Designing a minibinder against fungal thioredoxin

The chemical problem at this site on thioredoxin, from a leotiomyceta fungus, is a mixed surface built largely from loops. Tryptophan and methionine side chains lie alongside charged residues and backbone polar groups, so a binder has to cover nonpolar surface while compensating any polar groups it takes out of water. All structures and binding effects here are model predictions, and experiments could show something different.

Target sequence: MGVHNIATAADFKSALADNQVVVLDAFAVWCGPCKAIAPKVAQLSNDYPAAHFIKIDVDELPEVSQELGIRAMPTFIIFKGEQKIAEVVGANPAALESAIKSAVEGVEPKA

Starting 66-residue minibinder: SEEEREELKEDMKKFMKWAVRVHREIPSWEEVENVVVPNASPEELEIFREVFEEMKKELEEYMKNQ

A model of the two together, with the target as the first chain:
């Protein structure tokens, strides 16, 4: 559980390879709405253990941010089987939780 | 508060600089509003729009020299 900080592109790729469902939080320290939703994201990480939650600071990993097409923050991207299956742009807790719930449906908590 | 508004002005500049560095594009006003000041009052938006326009001009000059 918890939202795992990703500090390198290699760690990002490993997170996708090692986990069936990944929820990525693309944020910046200068983003007010990112700070406001962070407690809810932490709560969701405990509520949905079948998903692996990661976060990427767009200033620290500009190359990953560019690759993912991040243009606004927060942006949440959900990966399943290493494929992007959903995107929630902005601090929308209800939309975020709905997308996570759908992504983990039928997925067993990770071995 | 006045301190909060000054922090938001600086955050706007940081976002805009980040977008130029990463995407080589100046973000639209709508993008800046949504990322940094989604809850600003109409009066605050006028102030923030002026900051946006000033920063946009600076970034346009910066990008000409790339």
């Amino acid at each position: 559980m918890g939202v795992h900080n990703i500090a390198t592109a290699a760690d990002f790729k490993s997170a996708l390879a090692d986990n069936q469902v990944v929820v990525l939080d693309a944020f910046a320290v200068w983003c007010g709405p990112c700070k406001a939703i962070a407690p809810k994201v932490a709560q969701l990480s405990n509520d949905y253990p079948a998903a692996h939650f990661i976060k990427i600071d767009v200033d620290e990993l500009p190359e990953v941010s560019q690759e993912l097409g991040i243009r606004a923050m927060p942006t949440f991207i959900i990966f399943k089987g290493e494929q992007k299956i959903a995107e929630v742009v902005g601090a929308n807790p209800a939309a975020l939780e709905s997308a996570i719930k759908s992504a983990v449906e039928g997925v067993e908590p990770k071995a | 508060s006045e301190e909060e508004r000054e922090e938001l002005k600086e955050d706007m500049k940081k976002f805009m600089k980040w977008a130029v560095r990463v995407h080589r594009e100046i973000p639209s006003w709508e993008e800046v509003e949504n990322v940094v000041v989604p809850n600003a009052s109409p009066e605050e938006l006028e102030i923030f729009r002026e900051v946006f326009e000033e920063m946009k001009k600076e970034l346009e000059e910066y990008m000409k020299n790339q």

At the start, the binder's first helix supplies most of the interface. Its Asp11, Lys14, Phe15 and Trp18 gather around target Trp30, with Phe15 and Trp18 also reaching target Met73. Farther along, binder Arg21 and Glu25 form salt bridges with target Asp59 and Arg71, respectively. Each variant is made from, and compared with, the best design so far.

1. When Arg21Leu is modeled, the complex is about as stable as before. Arginine on the first helix pairs with target Asp59, whereas leucine finds no lasting partner. The salt bridge apparently adds little net benefit, perhaps because water competes for both charges. Arg21 stays.

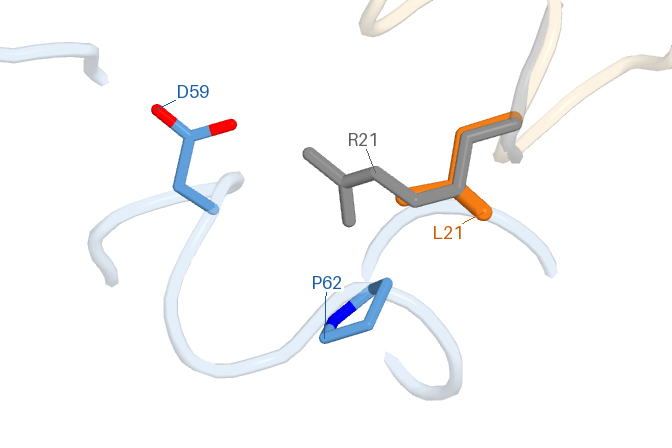
Arg21Leu is shown with the old side chain in gray, the new one in orange, and target Asp59 and Pro62 in blue. Throughout, dashed lines are the polar contacts of just the one model drawn; a bond that most other predictions lack is treated as absent in the text.

2. For Ala19Phe, the predicted verdict is an improved binder. Alanine at this first-helix position makes no persistent target contact, but phenylalanine reaches target Arg71. An aromatic ring can lie against arginine's aliphatic stem or flat charged head, which plausibly explains the gain. Phe19 is carried forward.

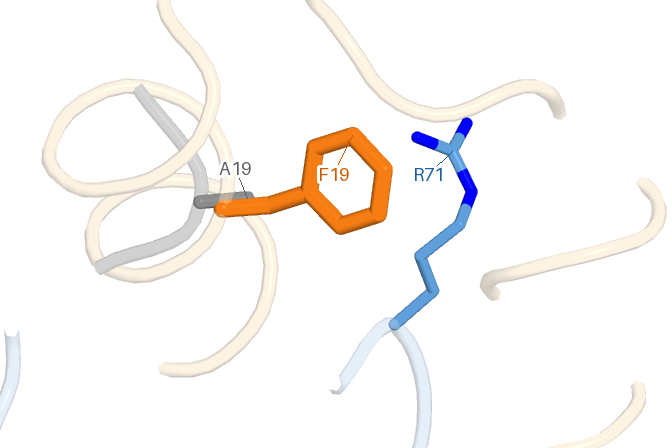
Ala19Phe is shown with target Arg71.

3. The computed effect of Phe19Tyr on binding is a reduction. Tyrosine still rests against target Arg71 and adds a hydrogen bond to it. Binder Trp18 also gains contact with that arginine, while binder Val35 leaves target Ala72. The new bond may not repay the cost of desolvating the hydroxyl and shifting the packing, and Phe19 stays.

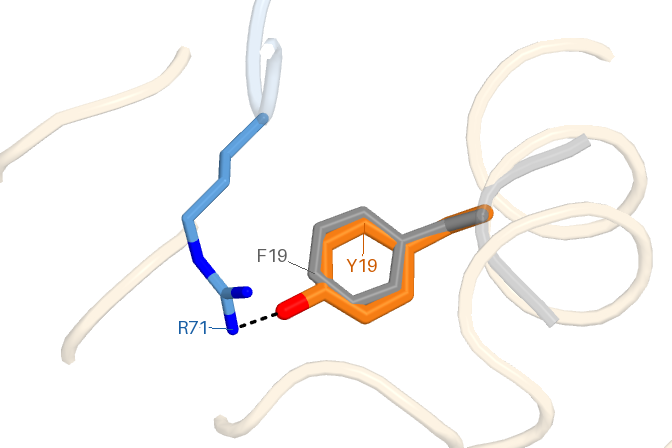
Phe19Tyr is shown with target Arg71.

4. My read on the Tyr62Phe prediction is probably no real difference in affinity. Neither ring engages the target from this spot on the third helix, so the hydroxyl has no interface role to lose. Tyr62 is kept.

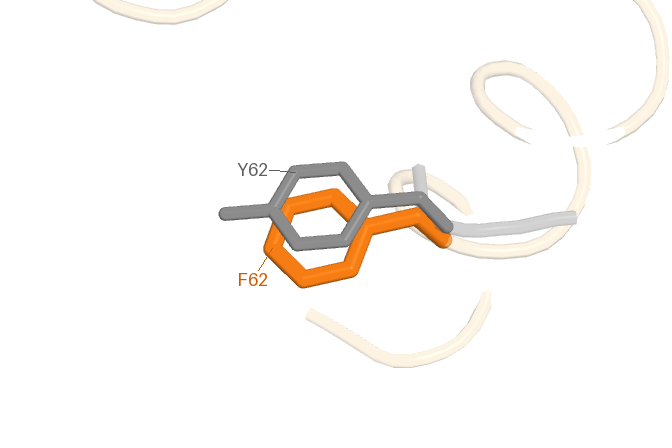
Tyr62Phe is shown with no target residue close enough to draw.

5. Arg21Asn seems not to matter for modeled binding. The salt bridge to target Asp59 gives way to a glancing contact with target Pro62, and binder Trp18 loses its contact with target Trp30. Again the bridge looks dispensable, but the substitution is not adopted.

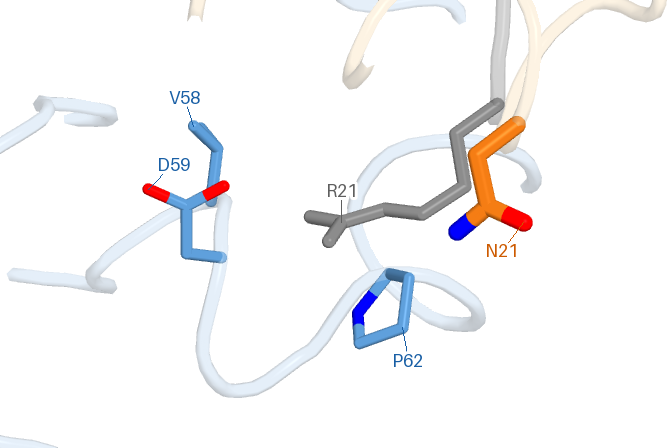
Arg21Asn is shown with target Val58, Asp59 and Pro62.

6. For Phe15Trp, predicted binding shows a loss relative to the best design so far. Phenylalanine lies against target Trp30 and Met73. The larger indole keeps Trp30 but trades Met73 for target Arg71 and Ala72, hydrogen bonding to the Arg71 backbone. Meanwhile binder Trp18 gains contact with Arg71 and loses its bond to the target Val58 backbone. The extra bulk may disturb the fit of both rings, and Phe15 remains.

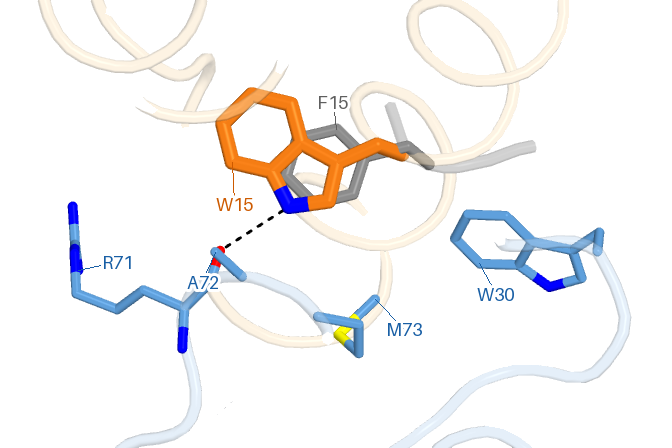
Phe15Trp is shown with target Trp30, Arg71, Ala72 and Met73.

7. When Val35Ile is modeled, the complex is destabilized. Valine on the second helix sits against target Ala72. The isoleucine variant cannot be placed reliably, so crowding by the added carbon is only a guess. Val35 stays.

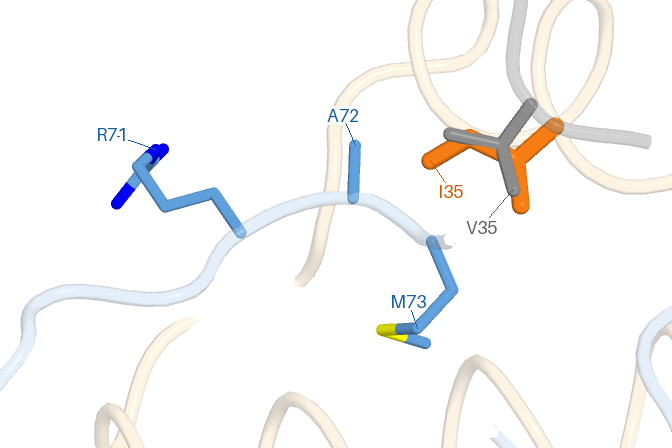
Val35Ile is shown with target Arg71, Ala72 and Met73.

8. For Val35Leu, the computed verdict is an impaired binder. Leucine contacts target Met73 in place of Ala72. With both larger aliphatic residues faring worse, I infer that this spot suits the compact valine, which is retained.

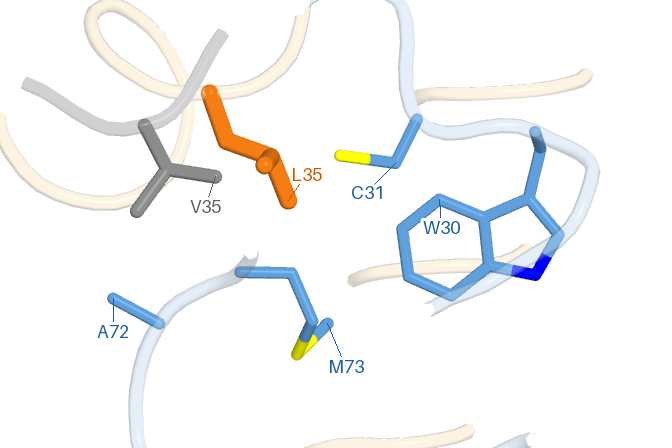
Val35Leu is shown with target Trp30, Cys31, Ala72 and Met73.

9. The predicted effect of Phe15His on binding is a large reduction. There is no trustworthy bound arrangement to inspect, but the smaller, more polar imidazole is probably a poor replacement for a phenyl ring against target Trp30 and Met73. The variant is dropped.

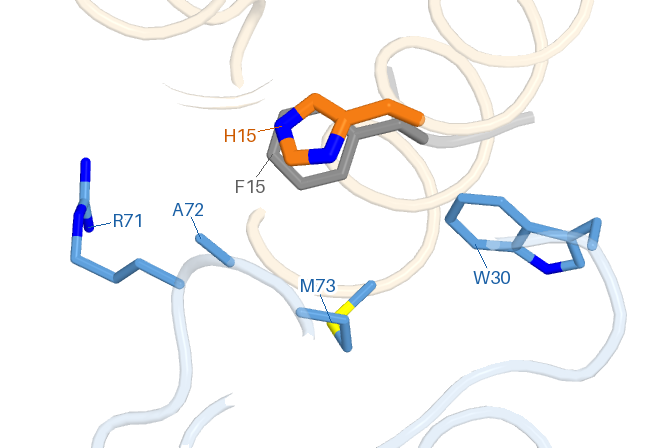
Phe15His is shown with target Trp30, Arg71, Ala72 and Met73.

10. My read on modeled Phe15Pro is probably a loss in affinity. Proline keeps contact with target Trp30 but not Met73, and binder Val35 switches from target Ala72 to Trp30. Proline also lacks the amide hydrogen used in helical bonding, so strain may compound the lost packing. Phe15 stays.

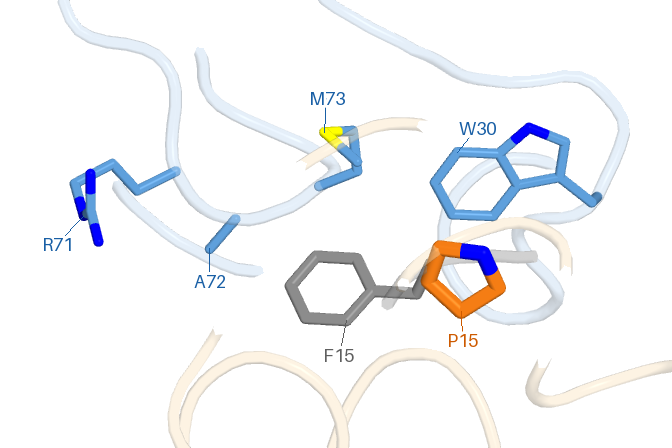
Phe15Pro is shown with target Trp30, Arg71, Ala72 and Met73.

11. His23Met seems to hurt predicted binding. At the end of the first helix, histidine hydrogen bonds to the backbone of target Ile70, whereas methionine only grazes Ile70 and Arg71. Its side chain cannot donate a hydrogen bond, which likely leaves that backbone group without its partner. His23 is kept.

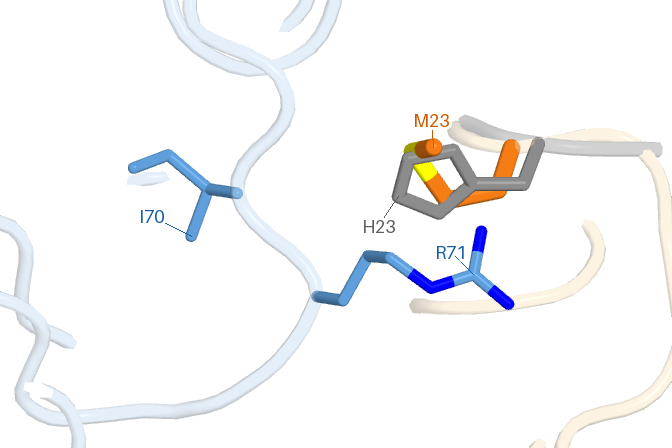
His23Met is shown with target Ile70 and Arg71.

12. For Trp18Phe, computed binding is on par with the best design so far. Tryptophan touches target Trp30, Val58, Asp59, Ile70 and Met73 and hydrogen bonds to the Val58 backbone. Phenylalanine retains only the packing against Val58 and Met73. The contacts don't readily explain the tie, though those nonpolar partners may be the ones that matter. Trp18 stays.

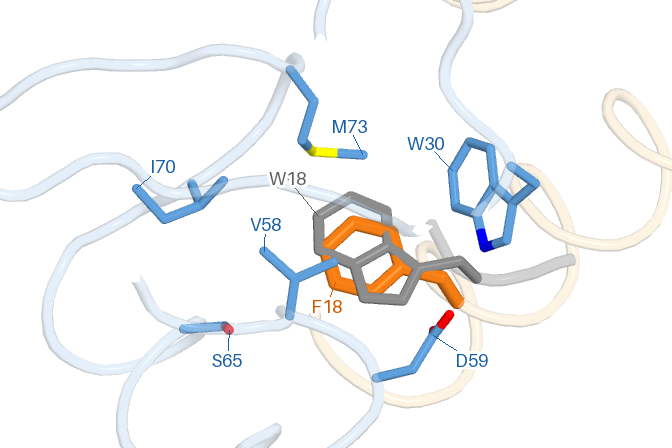
Trp18Phe is shown with target Trp30, Val58, Asp59, Ser65, Ile70 and Met73.

13. When Glu31Asp is modeled, the complex becomes less stable. In the best design so far, this second-helix glutamate forms a salt bridge with target Arg71. Aspartate has the same charge but holds no contact, presumably because it is one methylene too short. Glu31 is retained.

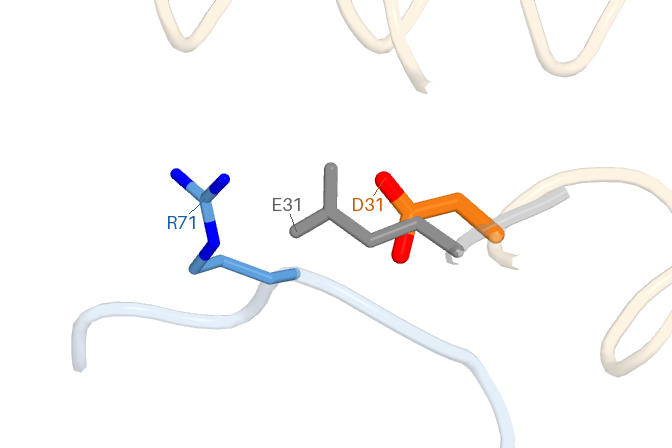
Glu31Asp is shown with target Arg71.

14. For Phe15Val, the predicted verdict is a weaker binder, with an uncertain bound geometry. Valine is probably too short to span target Trp30 and Met73 as phenylalanine does, and its branching is less suited to a helix. Phe15 remains.

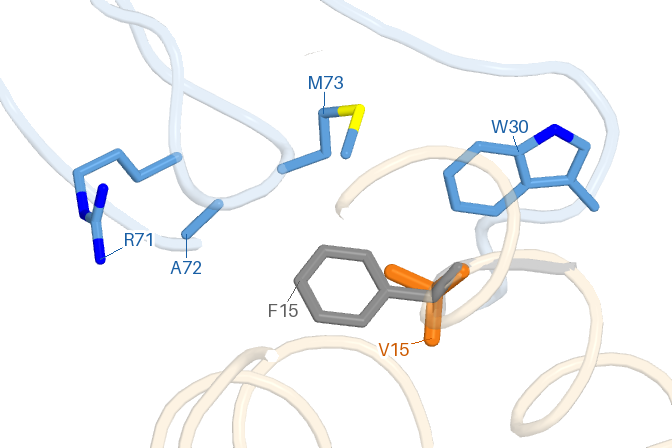
Phe15Val is shown with target Trp30, Arg71, Ala72 and Met73.

15. The computed effect of Arg21Val on binding is neutral. Valine gives up the bridge to target Asp59 without replacing it, and binder Trp18 comes away from target Trp30. Leucine, asparagine and valine all roughly match arginine here, suggesting a tolerant position. Arg21 stays.

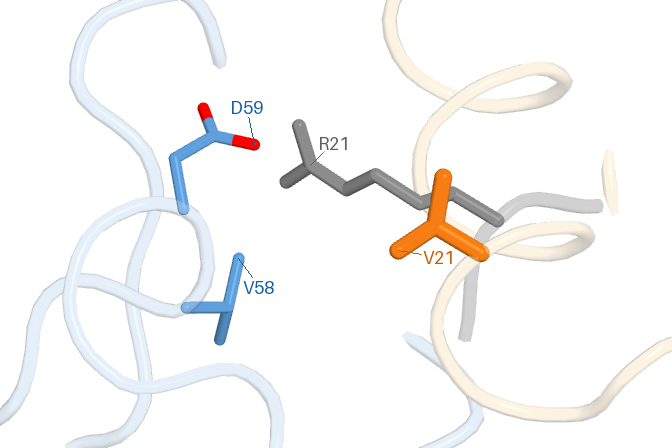
Arg21Val is shown with target Val58 and Asp59.

16. My read on Arg24Lys is probably no real change in predicted affinity. This residue sits in the loop after the first helix, where neither side chain engages the target, and the charge is conserved. Arg24 is kept.

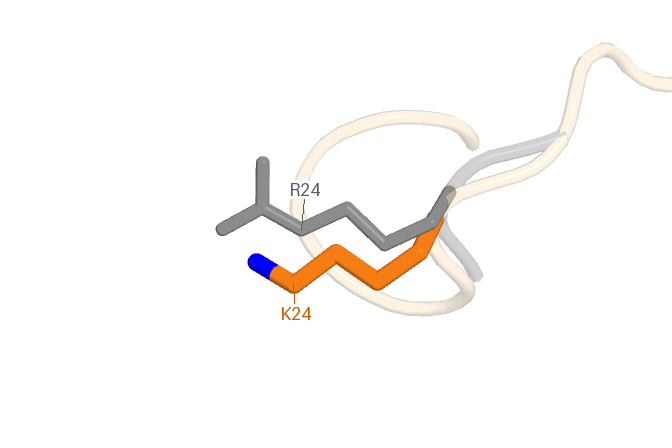
Arg24Lys is shown with no target residue close enough to draw.

17. Phe19Glu seems to hurt modeled binding badly. The ring that lay against target Arg71 is gone, and the variant has no dependable placement on the target. An acid might look like a natural partner for arginine, but this position appears to need nonpolar packing instead. Phe19 stays.

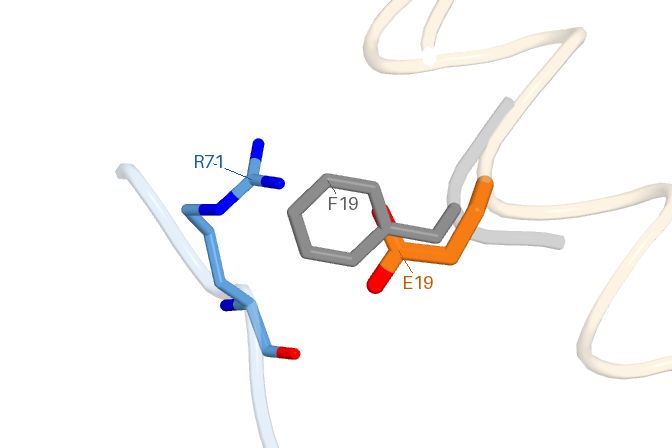
Phe19Glu is shown with target Arg71.

18. For Asp11Tyr, predicted binding shows a gain over the best design so far. Aspartate on the first helix touches only target Trp30, while tyrosine extends to target Cys31 and Pro33 as well. Binder Trp18 picks up target Arg71, and binder Val22 gains target Ser65 while losing its backbone hydrogen bond to target Gln66. Covering a largely nonpolar loop with a ring instead of a charge is the likely benefit. Tyr11 is carried forward with Phe19.

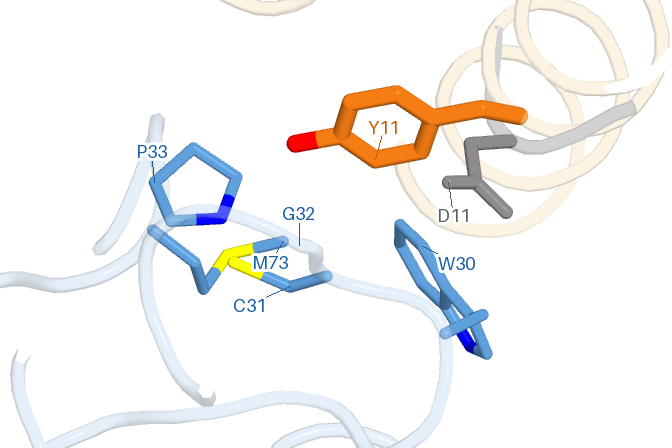
Asp11Tyr is shown with target Trp30, Cys31, Gly32, Pro33 and Met73.

19. When Phe48Tyr is modeled, the complex is greatly stabilized. Neither residue makes a lasting target contact from the third helix. Elsewhere, the binder Val22 backbone regains its bond to target Gln66, while binder Tyr11 loses target Pro33 and binder Val35 loses target Ala72. These shifts don't explain so large a gain, although an indirect effect on how the helices sit together is possible. Tyr48 is adopted.

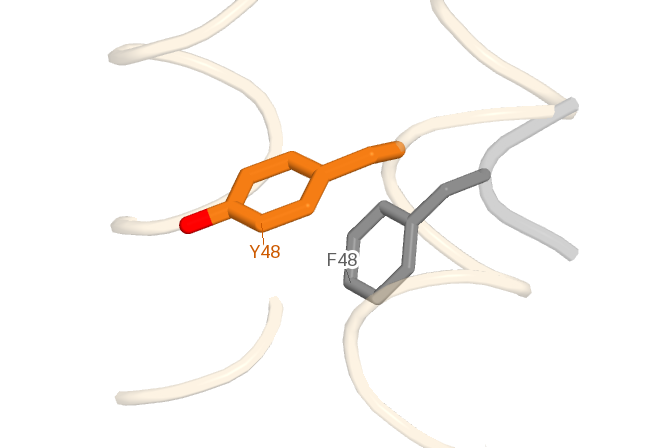
Phe48Tyr is shown with no target residue close enough to draw.

The best design overall is Asp11Tyr+Ala19Phe+Phe48Tyr. It is predicted to bind far better than the starting design, and its interface is modeled with confidence.

Final sequence: SEEEREELKEYMKKFMKWFVRVHREIPSWEEVENVVVPNASPEELEIYREVFEEMKKELEEYMKNQ

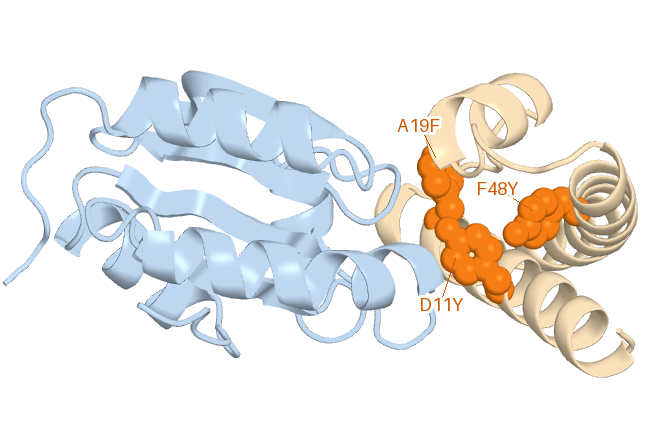
The whole final complex is shown with the target in pale blue, the binder in pale orange, and the side chains that differ from the start as orange spheres.

For this target, the predictions favor an aromatic face on the binder's first helix: Tyr11 against target Trp30 and Cys31, Phe15 across target Trp30 and Met73, and Phe19 against target Arg71. Positions 15 and 19 prefer phenylalanine to every alternative tried, whereas position 18 accepts tryptophan or phenylalanine against target Val58 and Met73.

Around that face, they favor binder His23 for its hydrogen bond to the target Ile70 backbone, and binder Glu31 as an acid long enough to reach target Arg71. Binder position 21 tolerates losing its salt bridge, and Tyr48 is strongly preferred to phenylalanine despite lying outside the interface. The changes to avoid in the binder are smaller, bulkier or more polar residues at 15, a hydroxyl or acid at 19, loss of the hydrogen bond donor at 23, a shorter acid at 31, and larger aliphatic side chains in place of Val35.